# Minibinder variants against a bacterial CxxH/CxxC protein

Target, a bacterial CxxH/CxxC protein or one domain of it: MAVPNPQLDMECCTGIHTEHLCYMVSQGFDVSDEQEYKALVENAEYKCRHCGRVAGSNANLCVPVPL

Starting binder: PSELFREALRIARNEKGYKGKMKVYLLFQAELERLLRERGISVEEAIKRLQADFRAVMIMVKEDGGALTERHVREAVRRMEEIIENN

The two are predicted to dock like this:
């Protein structure tokens, strides 16, 4: 069962994690506040091990690992 | 207009950006969970629907210039009421 890490997405934000990128995306804040969202992903230094999203700060990721 | 509507408007007027929008969303999620749990209904699918509906409202917010307004809050309330009615 080859999937593009859908289990990582499912596990990434299983609770209320208001600073996490995956949680923001679920409610559409990457759309409504696109420039603010893009600033969080700019100059990435971390990657979420679960969903693969990148961010400049580990505070915005569920399971951050350094790039 | 419900208590949810009035509190959501207060937040929207006092807290701009995605942080204010997130607080509004959390208010909606908490109220939906409360209502469905009182009725003994599983909340998992309803929360997924709420997230999708809120995302649809956020698309309207972007089209209207990015601020969460009374019109957007009314639409979010209407959509949540439909979730409740369909359960």
């Amino acid at each position: 069962m080859a999937v593009p890490n859908p289990q990582l997405d499912m596990e990434c934000c299983t609770g209320i994690h208001t600073e996490h990128l995956c949680y923001m995306v679920s409610q559409g804040f990457d759309v409504s506040d696109e420039q603010e969202y893009k600033a969080l992903v700019e100059n990435a230094e971390y990657k979420c091990r679960h969903c693969g999203r990148v961010a400049g700060s580990n505070a915005n990721l569920c399971v951050p690992v350094p790039l | 207009p419900s208590e949810l509507f009035r509190e959501a408007l207060r937040i929207a007027r006092n807290e701009k950006g995605y942080k204010g929008k997130m607080k509004v969303y959390l208010l909606f999620q908490a109220e939906l969970e409360r209502l469905l749990r009182e009725r003994g209904i599983s909340v998992e699918e309803a929360i997924k629907r709420l997230q999708a509906d809120f995302r649809a409202v956020m698309i309207m917010v972007k089209e209207d210039g990015g601020a969460l307004t009374e019109r957007h809050v009314r639409e979010a309330v209407r959509r949540m009421e439909e979730i409740i009615e369909n359960n």

All structures and binding effects described here are computed predictions, not measurements.

## Y18E/K21Y/Y25L

In the binder's second helix, Y18 packs against target M24, F29, D33 and E36, and Y25 against target Q27. Binder K21 lies along target F29 and S32 and forms a salt bridge with D33.

The variant should bind far less tightly than the starting design, which remains the running best. No reliable pose emerges. Losing the salt bridge and placing glutamate near target acids are both plausible causes.

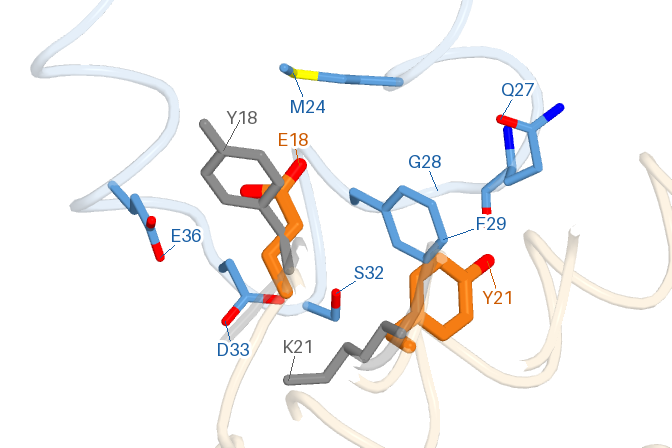
Y18E and K21Y overlaid on the earlier pose near target M24, F29, D33 and E36, with old side chains gray, new ones orange and target residues blue. Dashes in these pictures mark polar contacts in a single prediction; some don't hold up in repeat predictions, and the text doesn't count them.

## Y25H

Binder Y25 rests against target Q27.

Introducing Y25H increases predicted affinity, and the mutation is carried forward. H25 packs against target Y23 and Q27 and hydrogen-bonds to both, while binder Q29 and Q51 lose their contacts with target Y23 and S26, respectively. The smaller ring probably puts its nitrogens within better reach of these polar partners.

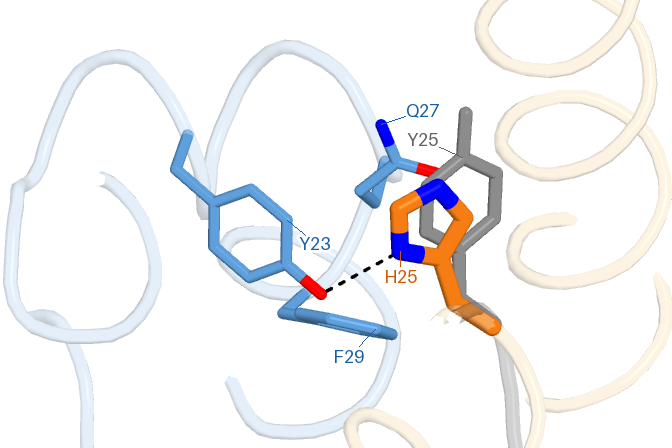
Y25H beside target Y23, Q27 and F29.

## Y18W/G66N

Binder Y18 covers target M24, F29, D33 and E36, with hydrogen bonds from its side chain to the T18 backbone and from its backbone to D33. Binder G66, in a loop, only grazes target S32.

Predicted binding resembles that of the running best, so neither mutation is kept. W18 retains the packing and the D33 bond but not the T18 bond, which therefore seems dispensable. N66 stays peripheral.

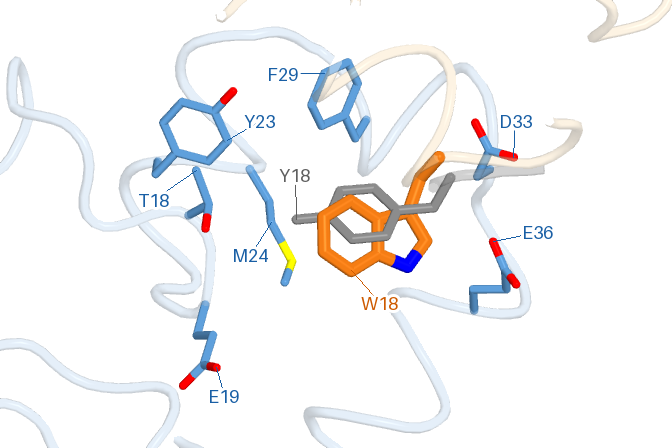
Y18W with target T18, M24, F29, D33 and E36.

## K21L/F54Y

Binder K21 pairs with target D33, and F54, in the binder's third helix, packs against target F29.

This variant should bind much more weakly than the running best and is dropped. Its placement on the target is uncertain. Leucine cannot form the salt bridge, and tyrosine's hydroxyl may fit poorly near target F29, but the two effects cannot be separated.

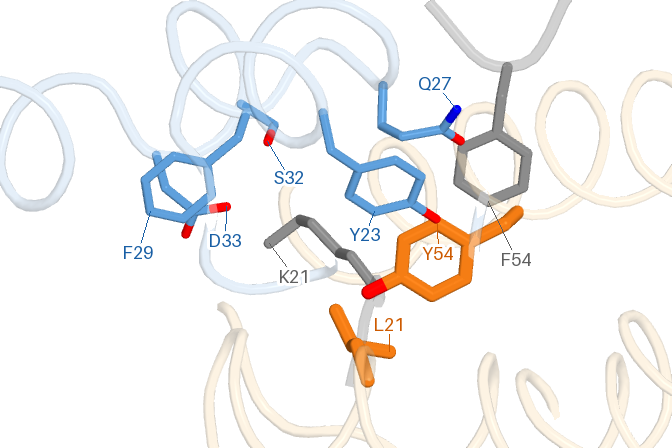
K21L and F54Y near target Q27, F29 and D33.

## L26Q/M58L

Binder L26 touches target T18, while binder M58 lies across target G28, F29 and S32.

Introducing L26Q/M58L sharply lowers predicted affinity, and both are discarded. The model finds no dependable binding mode. Glutamine may weaken a nonpolar contact, or branched leucine may fail to follow the surface as methionine does.

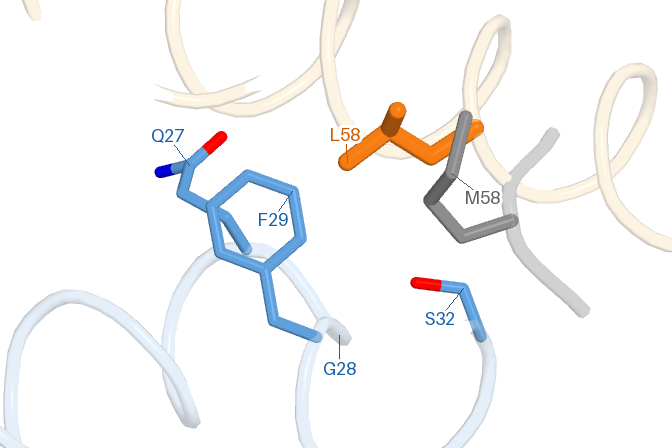
M58L beside target G28, F29 and S32.

## K21L/L26E/F54W

The binder residues replaced are K21, which pairs with target D33, L26, which meets target T18, and F54, which meets target F29.

Computed binding trails far behind the running best, which stands. With no trustworthy pose, the cause is open: the variant removes a salt bridge, puts charge at a packing position and enlarges an aromatic ring all at once.

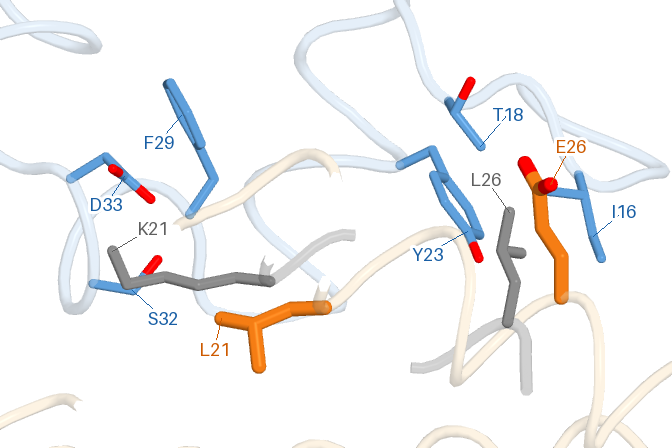
K21L and L26E near target T18, F29 and D33.

## H25W

Binder H25 packs against and hydrogen-bonds to target Y23 and Q27.

The H25W variant should bind less tightly than the running best, so histidine stays. W25 touches target Q27 and F29 and bonds to the Q27 backbone, but loses Y23. Binder R55 also loses its packing and backbone bond with target Q27, suggesting that the larger ring disturbs its neighbors.

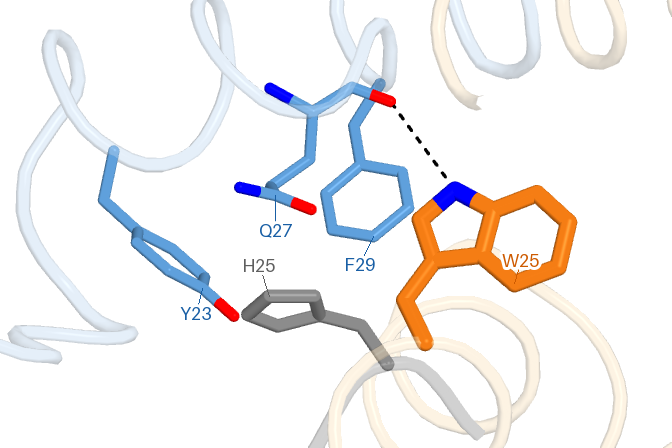
H25W among target Y23, Q27 and F29.

## H25D/L26N

Binder H25 engages target Y23 and Q27, and the adjacent L26 contacts target T18.

Introducing H25D/L26N greatly decreases modelled affinity, and the pair is rejected. No credible complex results. Both replacements can make hydrogen bonds, but these short polar groups probably offer too little packing surface.

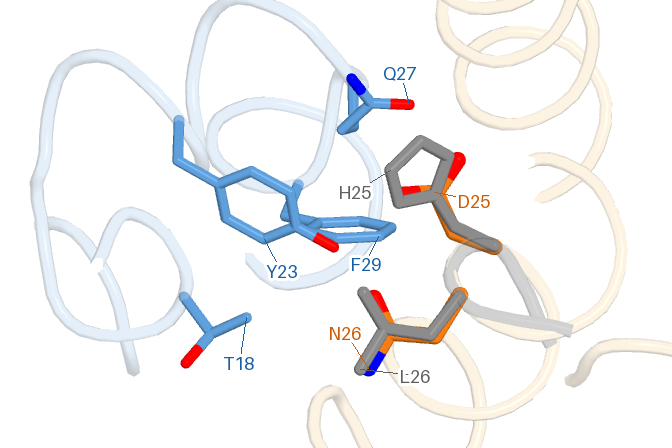
H25D and L26N superimposed on the earlier pose near target T18, Y23 and Q27.

## Y18I/M22V/Q51R

Binder Y18 covers the target patch of M24, F29, D33 and E36. Binder M22 contacts target T18 and Y23, and binder Q51 contacts target Q27.

Predicted binding surpasses that of the running best, and all three mutations are carried forward. I18 covers the same patch, with its backbone now bonding to target E36, while V22 adds target F29 to its contacts. R51 touches target T14 and Q27 and bonds to the T14 backbone. Compact hydrophobic side chains may seat the second helix better, though this variant alone cannot assign credit.

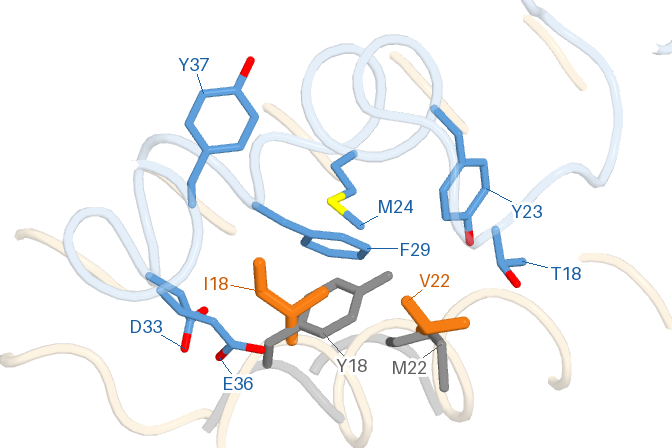
Y18I and M22V against target T18, Y23, M24, F29 and E36.

## R51Q

Binder R51 reaches target Q27 and T14, hydrogen-bonding to the latter's backbone.

The reversion should bind about as well as the running best, which keeps R51. Q51 instead touches and hydrogen-bonds to target S26. Since arginine appears unnecessary, the preceding gain likely comes from Y18I, M22V or both.

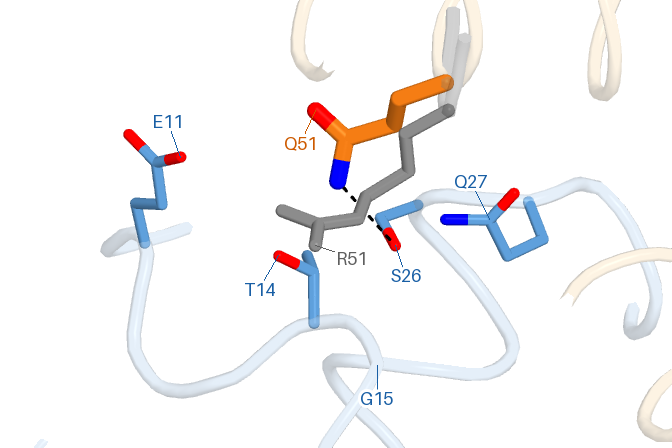
R51Q near target T14, S26 and Q27.

## M58I

Binder M58 spans target G28, F29 and S32.

Introducing M58I causes a large drop in predicted affinity, so methionine is retained. The variant has no well-defined pose. Isoleucine is also hydrophobic, which points to shape: a flexible, unbranched chain may lie against target G28 where a branched one cannot. That would also fit the result for L26Q/M58L.

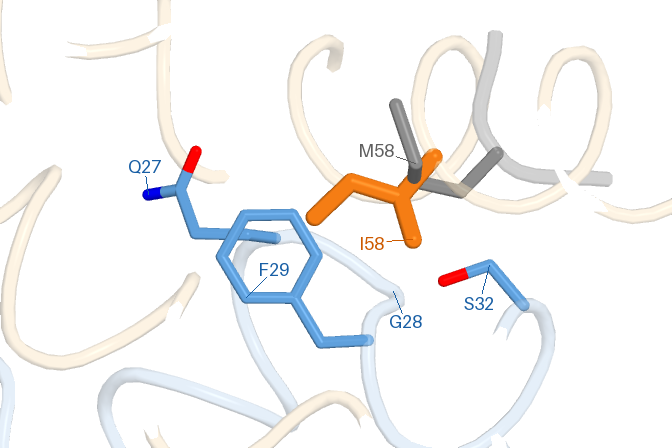
M58I placed on the earlier pose beside target G28, F29 and S32.

## D53S/A76L

Binder D53, in the third helix, and A76, in the fourth, make no persistent contact with the target.

Computed binding exceeds that of the running best, and both mutations are carried forward. Neither new residue contacts the target consistently, so direct interactions do not explain the gain. Elsewhere, binder R51 trades its bond with target T14 for a salt bridge to E11, and binder F54 gains packing with target F29. Binder R55 moves its hydrogen bond from the target V25 backbone to that of S26 and leaves G28. A change in how the binder's helices pack is one possible cause.

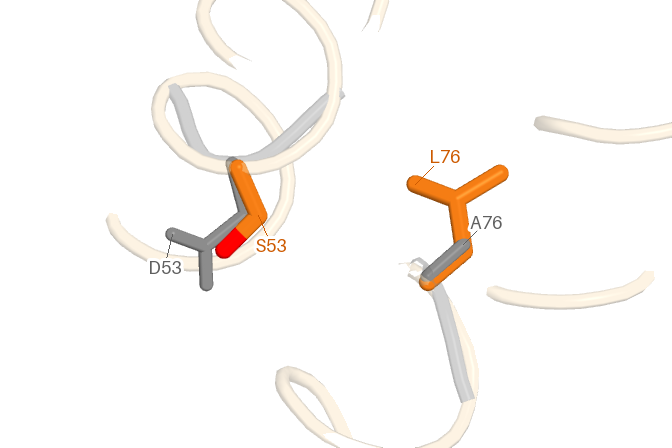
D53S and A76L, with no target residue close enough to be drawn.

## R51Q

Binder R51 now lies against target E11 and S26, forming a salt bridge with E11.

This variant should match the running best in binding, and R51 stays. Q51 hydrogen-bonds to target S26, while binder R55 loses its bond to the S26 backbone. The E11 salt bridge seems to add little, or glutamine's bond makes up for it.

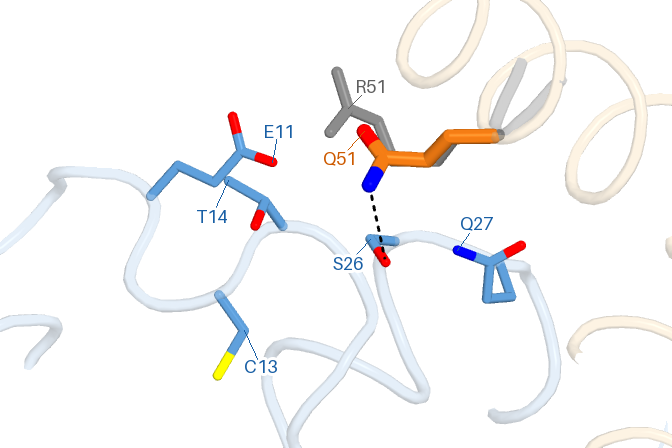
R51Q near target E11, S26 and Q27.

## I18R/V22M/R51Q

Binder I18 packs against target M24, F29, D33, E36 and Y37. Binder V22 meets target T18, Y23 and F29, and R51 pairs with target E11.

Introducing these mutations decreases predicted affinity, and none is kept. R18 gains a salt bridge with target E36 but loses Y37, and binder M22 and F54 both lack contact with target F29. Q51 bonds to the target T14 backbone. Because R51Q alone is roughly neutral, poorer packing from I18R, V22M or both probably outweighs the new salt bridge.

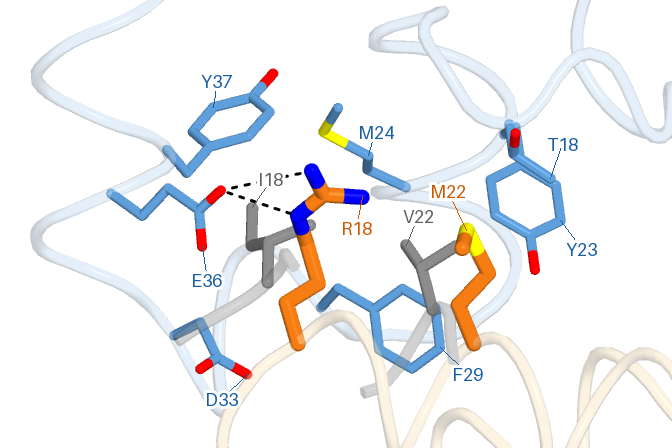
I18R and V22M with target Y23, F29, E36 and Y37.

## K21Y

Binder K21 runs past target F29 and S32 and pairs with D33.

Modelled binding falls far below that of the running best, so lysine stays. No convincing pose is found. Tyrosine is neutral and bulky, and probably neither complements target D33 nor fits the space. This mutation could by itself account for the earlier Y18E/K21Y/Y25L result.

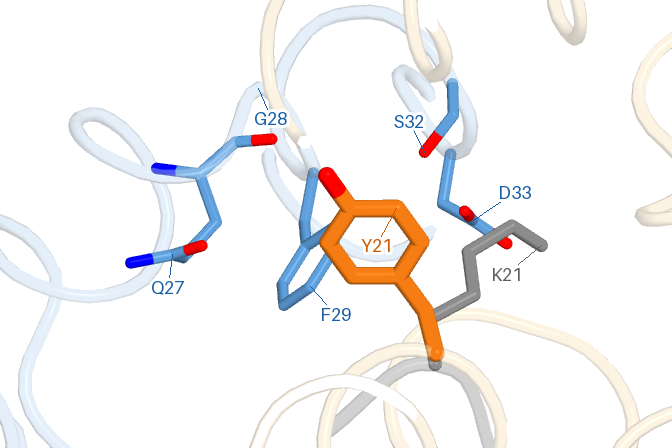
K21Y overlaid on the earlier pose near target F29, S32 and D33.

## K21R

The replaced residue is again binder K21, in contact with target F29, S32 and D33.

The K21R variant should bind about as tightly as the running best and is not adopted. R21 keeps the F29 packing and D33 salt bridge. It and binder V61 lose target S32, while binder R55 gains a salt bridge with target D30. A long, positive side chain appears to be what this position needs.

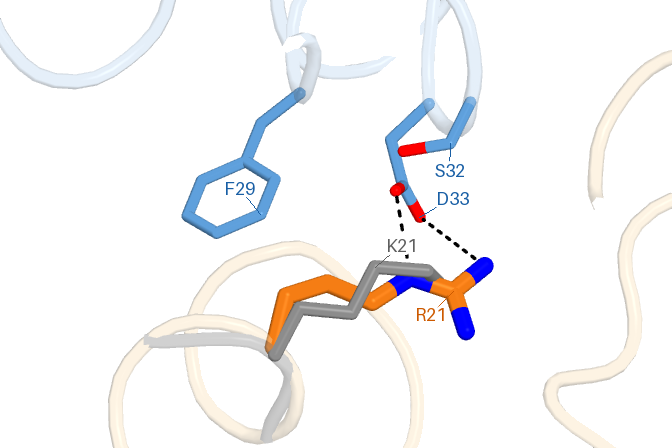
K21R beside target F29, S32 and D33.

## V22L/H25N

Binder V22 contacts target T18, Y23 and F29. Binder H25 packs against target Y23 and Q27, with a hydrogen bond to Y23.

Introducing V22L/H25N strongly reduces predicted affinity, leaving the running best in place. The pose shifts: L22 keeps only target F29, N25 has no lasting contact, and binder R55 loses its bonds to the target S26 and Q27 backbone. Extra bulk at 22, the missing ring at 25, or both may unseat the helix.

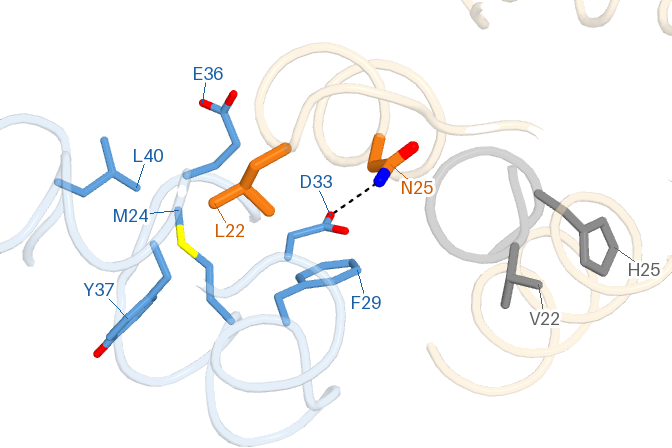
V22L and H25N, with the old binder laid onto the new pose, near target M24, F29, D33 and E36.

## K21L/K62I

Binder K21 forms a salt bridge with target D33. Binder K62 forms another with target E34 and packs against V31.

Predicted binding is much weaker than that of the running best, and the variant is discarded. It cannot be placed with confidence. Leaving both target acids without their partners is a likely cause, although every K21L variant fares this poorly, so the cost of K62I itself is unknown.

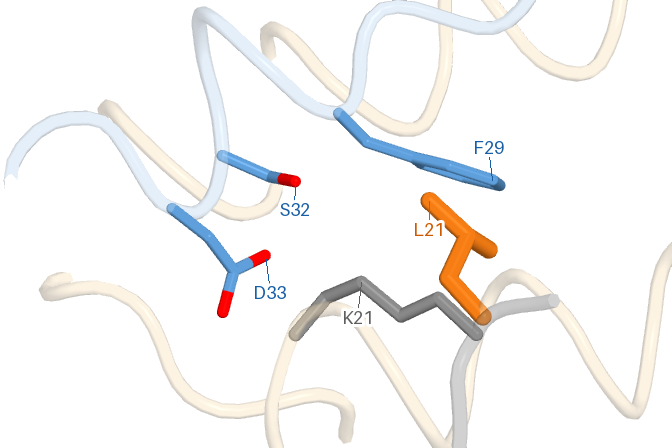
K21L superimposed on the earlier pose near target F29, S32 and D33.

## What the target wants from a binder

The best design overall carries Y18I/M22V/Y25H/Q51R/D53S/A76L. It has a confidently modelled interface and is predicted to bind far better than the starting binder.

Final sequence: PSELFREALRIARNEKGIKGKVKVHLLFQAELERLLRERGISVEEAIKRLRASFRAVMIMVKEDGGALTERHVRELVRRMEEIIENN

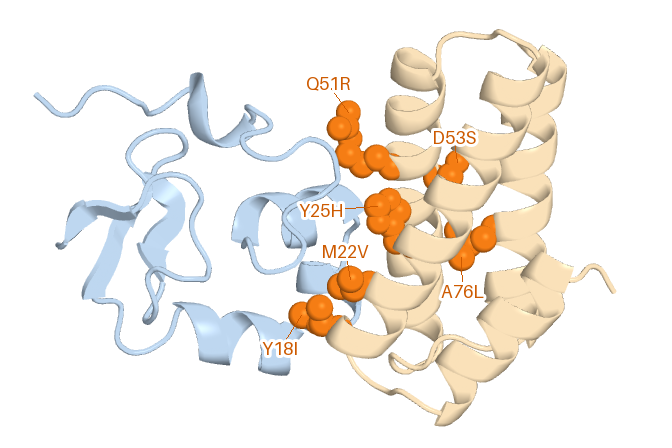
The final complex, with the target pale blue, the binder pale orange and side chains that differ from the start as orange spheres.

The predictions favor close packing around target F29 by binder I18, K21, V22, F54 and M58, from the second and third helices. Compact hydrophobic residues at 18 and 22 do best as a pair, although 18 also accommodates aromatic rings. Position 58 favors flexible methionine, and 25 favors histidine, a small ring that can both pack and hydrogen-bond at target Y23.

Positive charge is favored opposite target D33, with lysine or arginine at binder 21, whereas binder 51 accepts arginine or glutamine. Binder R55 bonds to the target S26 and Q27 backbone, and V61 rests on target S32, but neither is tested by mutation. Binder L26, F54 and K62 change only alongside other positions, always with large predicted losses, so keeping them is the cautious choice. Away from the interface, the binder's S53/L76 pair is favored for reasons that remain unclear.

The predictions argue against an uncharged residue at binder 21, a branched one at 58 and tryptophan at 25. With less certainty, since these come only in combinations, they also disfavor charge at 18, larger side chains at 22 and short polar ones at 25 and 26.